User: The target is an S-protein homolog from the IRL clade: VKETKSLFLPKLTVHVTNNLTGGLQLGVDCKDKNTDFGFRALHTGESYDFTFRPRPFIRRSLYFCSFSWITGFHHFDIYVETRDQDDCEKHCNWVVKESGPCKIKAGSIECFHWNPEVVSGDGQLSHTLNV
The starting design is an 87-residue minibinder: NKSSFKQEMEFYLAQLKRLLKQAEENGDEKLVKKVKELIKQLEKMLASGTKKNEIVNITFSDGTTLTVSAKKFLDLLQKFFSKVRSR

Modelled complex:
Amino acid sequence: VKETKSLFLPKLTVHVTNNLTGGLQLGVDCKDKNTDFGFRALHTGESYDFTFRPRPFIRRSLYFCSFSWITGFHHFDIYVETRDQDDCEKHCNWVVKESGPCKIKAGSIECFHWNPEVVSGDGQLSHTLNV
Amino acid sequence: NKSSFKQEMEFYLAQLKRLLKQAEENGDEKLVKKVKELIKQLEKMLASGTKKNEIVNITFSDGTTLTVSAKKFLDLLQKFFSKVRSR
Repeated sequence: VKETKSLFLPKLTVHVTNNLTGGLQLGVDCKDKNTDFGFRALHTGESYDFTFRPRPFIRRSLYFCSFSWITGFHHFDIYVETRDQDDCEKHCNWVVKESGPCKIKAGSIECFHWNPEVVSGDGQLSHTLNV
Repeated sequence: NKSSFKQEMEFYLAQLKRLLKQAEENGDEKLVKKVKELIKQLEKMLASGTKKNEIVNITFSDGTTLTVSAKKFLDLLQKFFSKVRSR
């Protein structure tokens, strides 16, 4: 039973490290369609991870996060089954810089741009909090 | 208790305090006043153990009022930082 379960459903861990400069804290908030992992604050060099069972056949895995610091707010799809399954057998290791997240692979580092921002329509809210 | 919402409130409080220090160094008195009000509100929420779906009623010193969920208030803080940054 235990043997069968480990052969059938291998777990994958996404690992995210704060590599921002200037001692900035990184806020990370990750989820997929069904699961909300909640907000985490990371000091410089600290890491956050989450684990799931990838779905390669039906309803392929997609996890997306928001990333916050005092001078930035961005989104990135931290795990996309079609993009990441071959690079990330059991572990998908990311370091986050201001310019974007970088995937740490055996023998290489691949850096990505943040997702494009969606224009906010909250003009009244901006007025309320604006200086 | 390891509430993610409490961590989120503490994160924004730390960011506001960092912004306050910068605003004071720059002599931006209008921003200093606004940031101090936001800090006071967030400290009140932390002291009260405010839950993310709880409605908060905020009256600012200029008479402006805001009635939103605690989570929406934090989302507004993120937009506030974006506006201050783009100035």
How does it sit?

Reply: All structures and binding effects here are computed predictions, not measurements. On binder helix 1, F11 rests against target Q25, L26, G27, F39, A41 and S68, while Q15 and R18 meet target I70. Helix 3 reaches target I70, T71 and F73 and, with the binder's strands, covers target L125, T128 and L129.

User: What does Q15R+K83N do?

Reply: It ranks worse, so the start remains the working design. R15 adds a hydrogen bond to target W69's backbone, but binder R18 loses its bond to target G22. N83, on helix 3, stays peripheral. Neither mutation can be blamed alone.

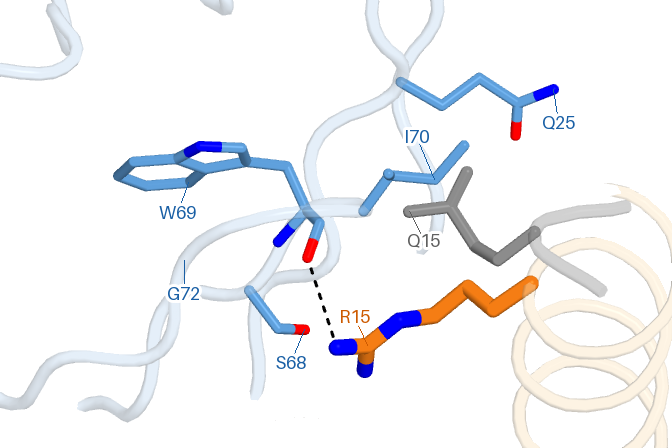
Q15R, with the old side chain gray and the new one orange, beside target Q25, S68, W69, I70 and G72 in blue. Each close-up shows one of several predicted models, with close polar atoms joined by dashes; the discussion ignores those that don't recur across predictions.

User: And L66I?

Reply: It ranks about the same and is not kept. Either side chain on strand 2 touches target T128, suggesting that both hydrophobic shapes fit.

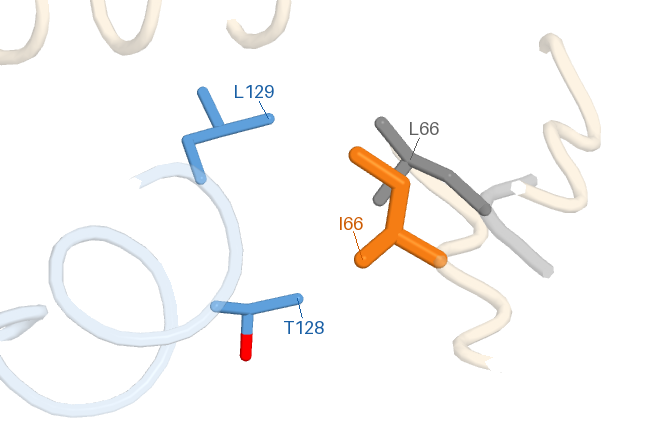
L66I beside target T128 and L129.

User: What about E25K+S86N?

Reply: This pair ranks better and enters the working design. Neither position, on helices 1 and 3 respectively, holds a lasting target contact before or after, so contacts don't explain the gain.

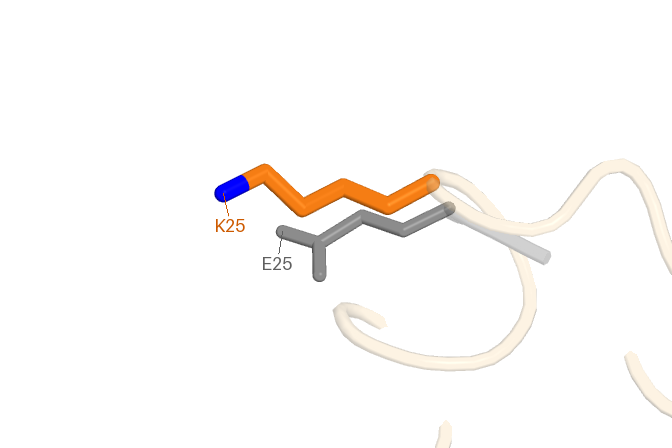
E25K, with no target residue near enough to draw.

User: How does F11Y fare?

Reply: It ranks far worse. Phenylalanine nestles among target residues including G27, F39 and S68, whereas the tyrosine variant cannot be placed reliably. The site may have no room or partner for the added hydroxyl.

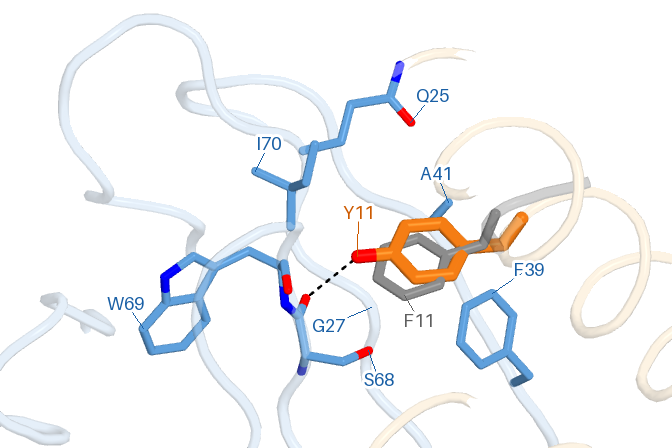
F11Y among target Q25, G27, F39, A41 and S68.

User: And K34I?

Reply: The design ranks worse. This helix 2 position still touches target L129 and V131. Contacts form elsewhere, but binder K79, F80 and K83 lose theirs with target D122, L129 and S126, respectively, so isoleucine may unsettle helix 3.

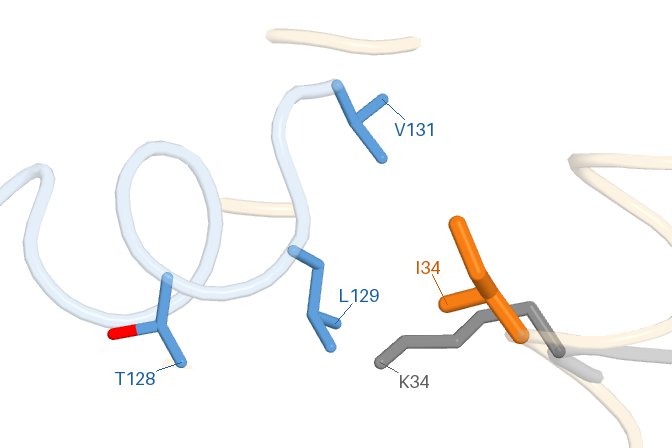
K34I near target T128, L129 and V131.

User: What happens with K79R+S82V?

Reply: This step ranks worse. On helix 3, R79 lies against target L125 and lacks lysine's salt bridge to target D122, despite having the same charge. That loss may matter, as position 82 has no stable contact either way.

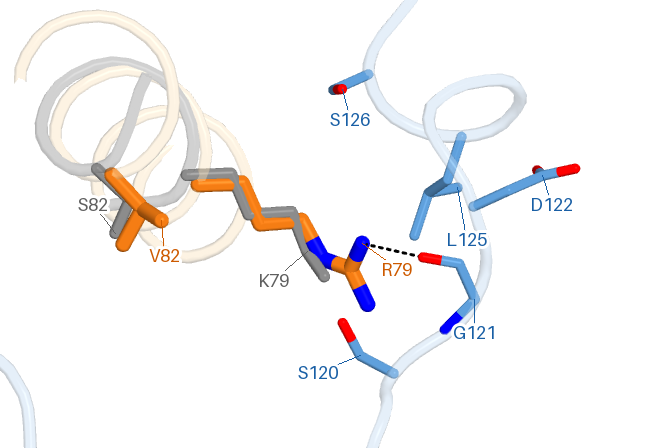
K79R+S82V with target D122, L125 and S126.

User: And K72M?

Reply: It ranks worse. In the working design, K72 on helix 3 forms a salt bridge with target D122, which uncharged methionine cannot make. Binder F81 also leaves target I70, so the cost may extend beyond charge.

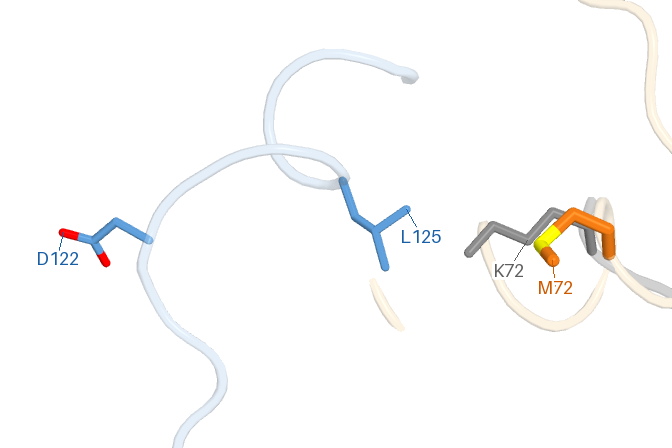
K72M near target D122 and L125.

User: What does F11V do?

Reply: The variant ranks far worse, with no dependable binding arrangement predicted. Valine is hydrophobic but probably too short to cover the target surface that the phenyl ring spans.

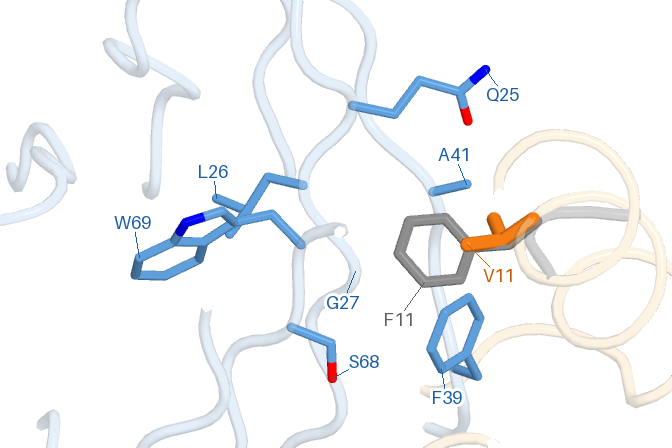
F11V laid onto the earlier design's pose, among target Q25, L26, G27, F39, A41 and S68.

User: How about A14F+L66Q?

Reply: Together they rank far worse. F14 on helix 1 gains packing against target Q25, but polar Q66 only grazes target T128, and binder K72 loses its bridge to target D122. Added bulk, lost hydrophobicity or both could be responsible.

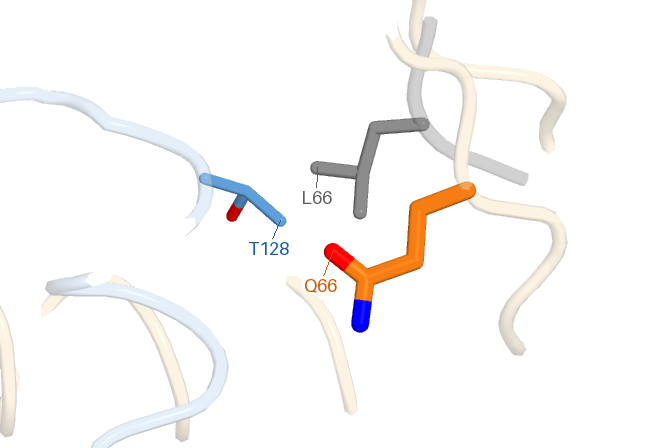
L66Q beside target T128.

User: And Q7Y+Y12L+Q78M?

Reply: This combination ranks far worse. On helix 1, Y7 reaches target A41 and L12 loses tyrosine's faint contact with target S68. On helix 3, M78 touches target S68 as well as F73. The binder shifts, giving up polar links to target D122 and T71, which the new packing may not repay.

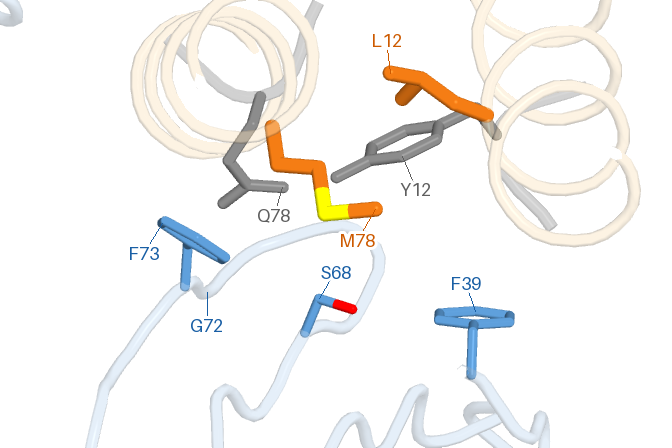
Y12L+Q78M with target F39, S68, G72 and F73.

User: What comes of L38A+R85K?

Reply: It ranks worse. Shortening L38 on helix 2 removes a light touch on target L129. On helix 3, K85 keeps the hydrogen bond to target T71's backbone but leaves target G72. Packing also thins at target I70 and V131, which may contribute.

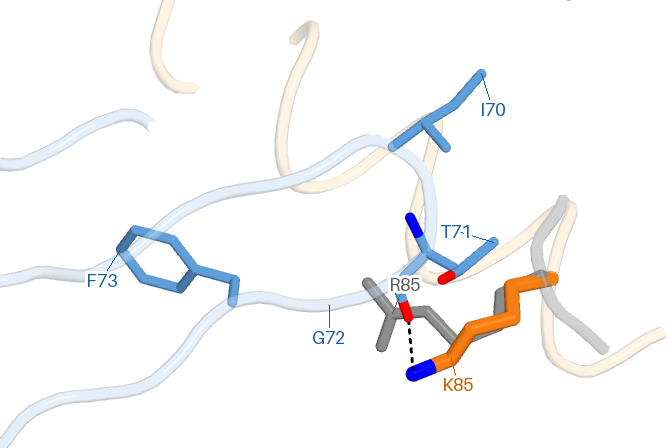
R85K beside target I70, T71, G72 and F73.

User: And E8K+Q15L+L66I?

Reply: These rank better, and all are carried forward. L15 touches target W69 as well as I70, a hydrophobic patch that plausibly suits leucine. K8 still meets target F39 and removes a negative charge that began near target D29. I66, which changed little alone, loses contact with target T128. The individual contributions remain unresolved.

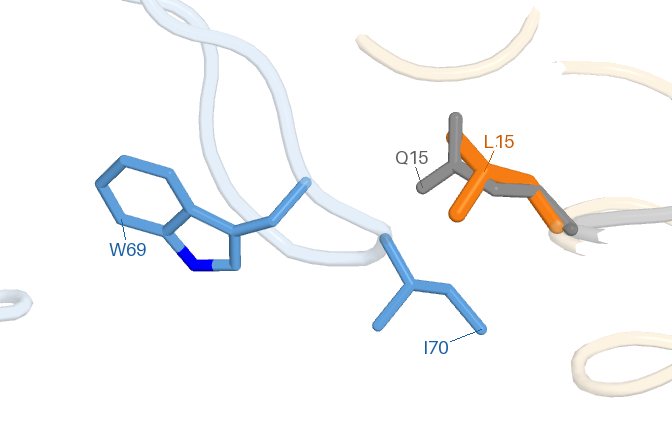
Q15L against target W69 and I70.

User: What about S4I+F80N+F81M?

Reply: The result ranks far worse. On helix 1, I4 lacks serine's hydrogen bond to target F39's backbone. On helix 3, N80 bonds to target S126 but puts a polar group where a ring met target L129, while position 81 still only brushes target I70. Binder F60 also leaves target L129, so poorer hydrophobic cover is one possible cause.

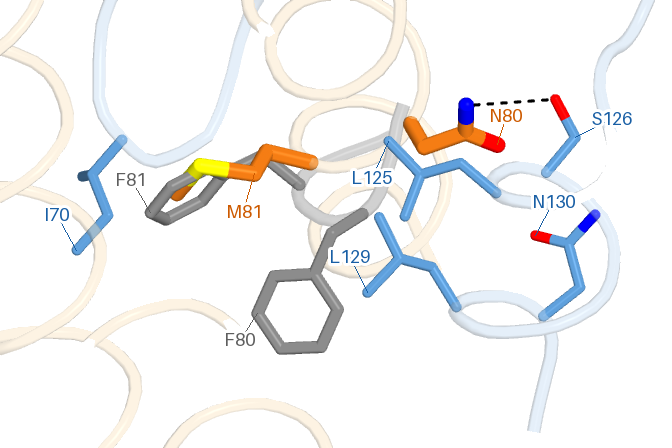
F80N+F81M with target I70, L125, S126, L129 and N130.

User: And R85A?

Reply: It ranks far better and joins the working design. Alanine gives up the hydrogen bond to target T71 but still rests against that residue. Binder F80 now reaches target V131, and binder K83 bonds to target N130. A small, helix-favoring side chain may let helix 3 settle more comfortably.

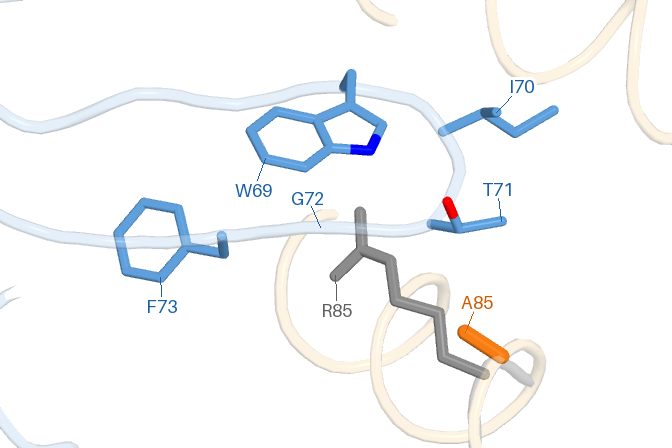
R85A beside target I70, T71, G72 and F73.

User: How does S82V fare alone?

Reply: The ranking is essentially unchanged, and serine stays. Both side chains merely skim target F73. This hints that K79R drove the earlier paired loss, though the surrounding design has since changed.

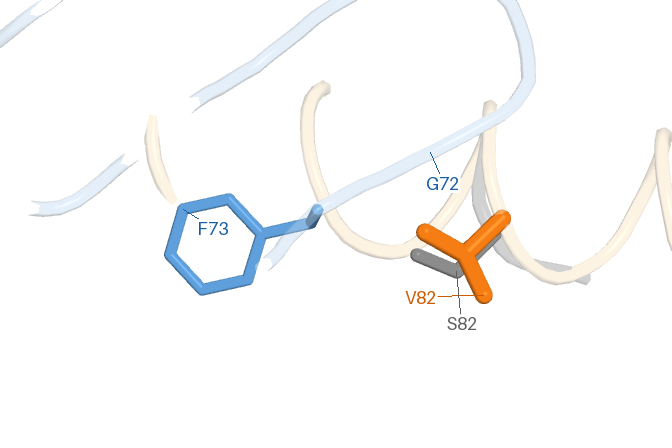
S82V near target G72 and F73.

User: And L19V?

Reply: It ranks far worse. L19 on helix 1 has only a glancing contact with target I70, whose loss hardly explains so large a drop. Binder R18 and F81 also lose packing against target L24 and I70, respectively, so leucine may support its neighbors.

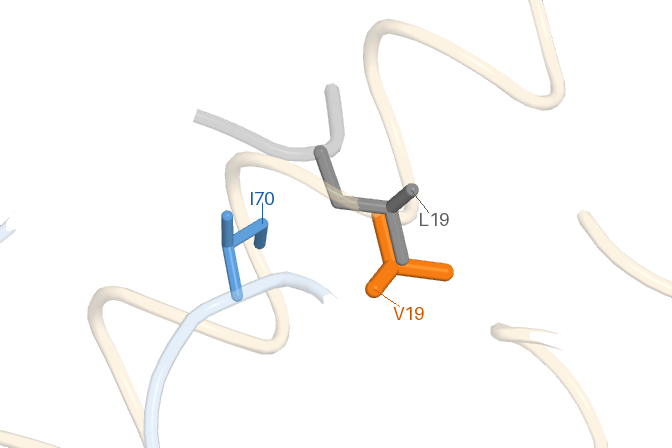
L19V near target I70.

User: What does L19V+K79R+F81I do?

Reply: This step ranks worse. V19 and I81 both touch target I70, while position 79 stays marginal near target D122. Binder A85 and N86 gain contacts at target I70 and T71, perhaps explaining why the drop is smaller than with L19V alone.

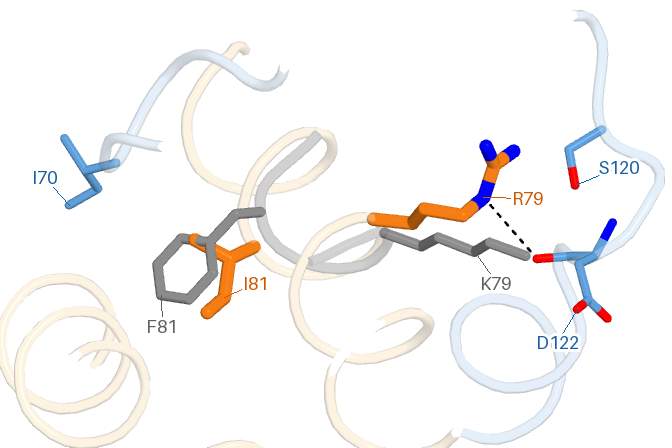
K79R+F81I with target I70, S120 and D122.

User: And F81I by itself?

Reply: That ranks worse. Contact with target I70 persists, and binder A85 and N86 make the same gains, but binder K34 leaves target L129. The flat ring may fit better than a branched chain, though the contacts don't settle it.

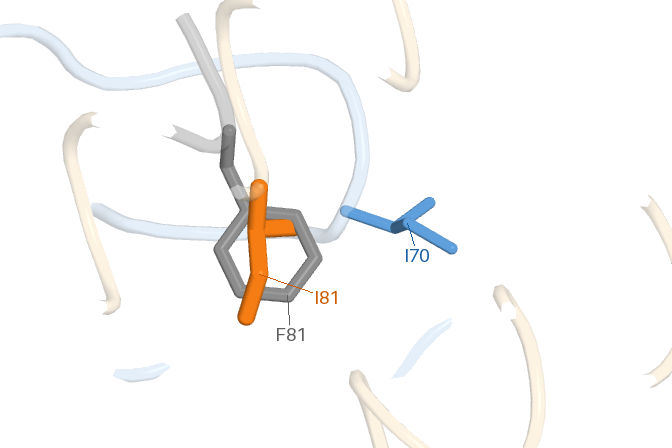
F81I against target I70.

User: How about L15I+Q78R?

Reply: The pair ranks far worse. I15 and R78 retain their respective partners, target I70 and F73, yet binder K34, F81 and K83 lose contacts with target L129, I70 and N130. Altered branching or added charge could be disturbing the wider fit.

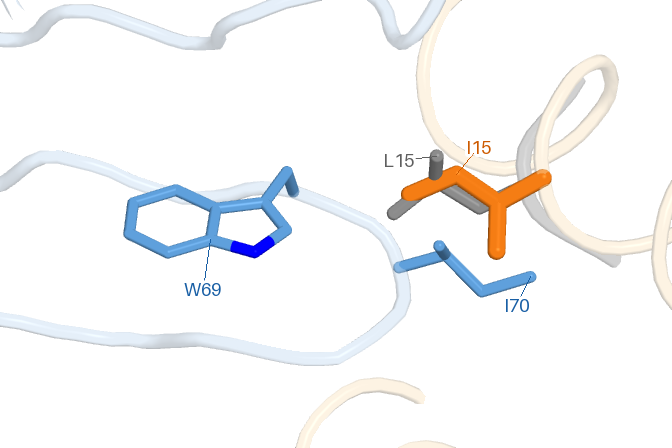
L15I beside target W69 and I70.

User: Which design ranks best overall?

Reply: The one carrying E8K+Q15L+E25K+L66I+R85A+S86N, which ranks far better than the start and has a confidently predicted interface. Its sequence is: NKSSFKQKMEFYLALLKRLLKQAEKNGDEKLVKKVKELIKQLEKMLASGTKKNEIVNITFSDGTTITVSAKKFLDLLQKFFSKVANR

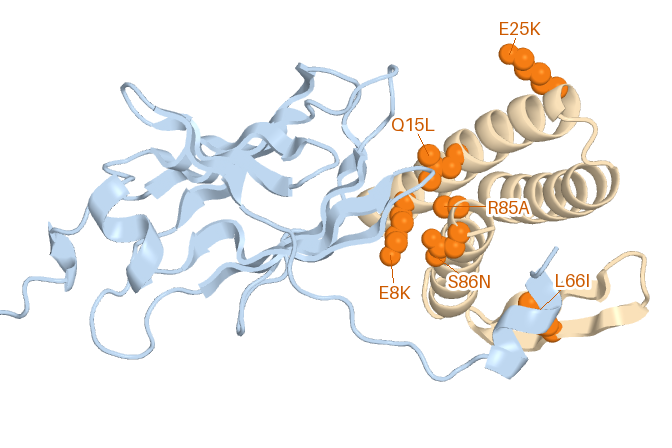
The final complex, with the target pale blue, the binder pale orange and side chains that differ from the start as orange spheres.

User: What does this target want from a binder?

Reply: The predictions favor closely fitted hydrophobic packing. Binder F11 occupies the site around target G27, F39 and S68. Binder L15, R18 and F81 surround target I70, with L19 nearby and Q78 against target F73. Binder K34, F60, L76 and F80 cover target L129, and leucine or isoleucine serves at binder position 66.

At binder position 85, they favor small alanine over arginine, even at the price of a hydrogen bond. Binder K8, L15, K25 and N86 are supported only in combinations.

They disfavor tyrosine or valine at binder position 11, valine at 19, isoleucine at 81, and the hydrophobic replacements tried for K34 and K72. Polar residues at binder positions 66 and 80, and arginine at 79, also look unfavorable, although that evidence comes from combined mutations.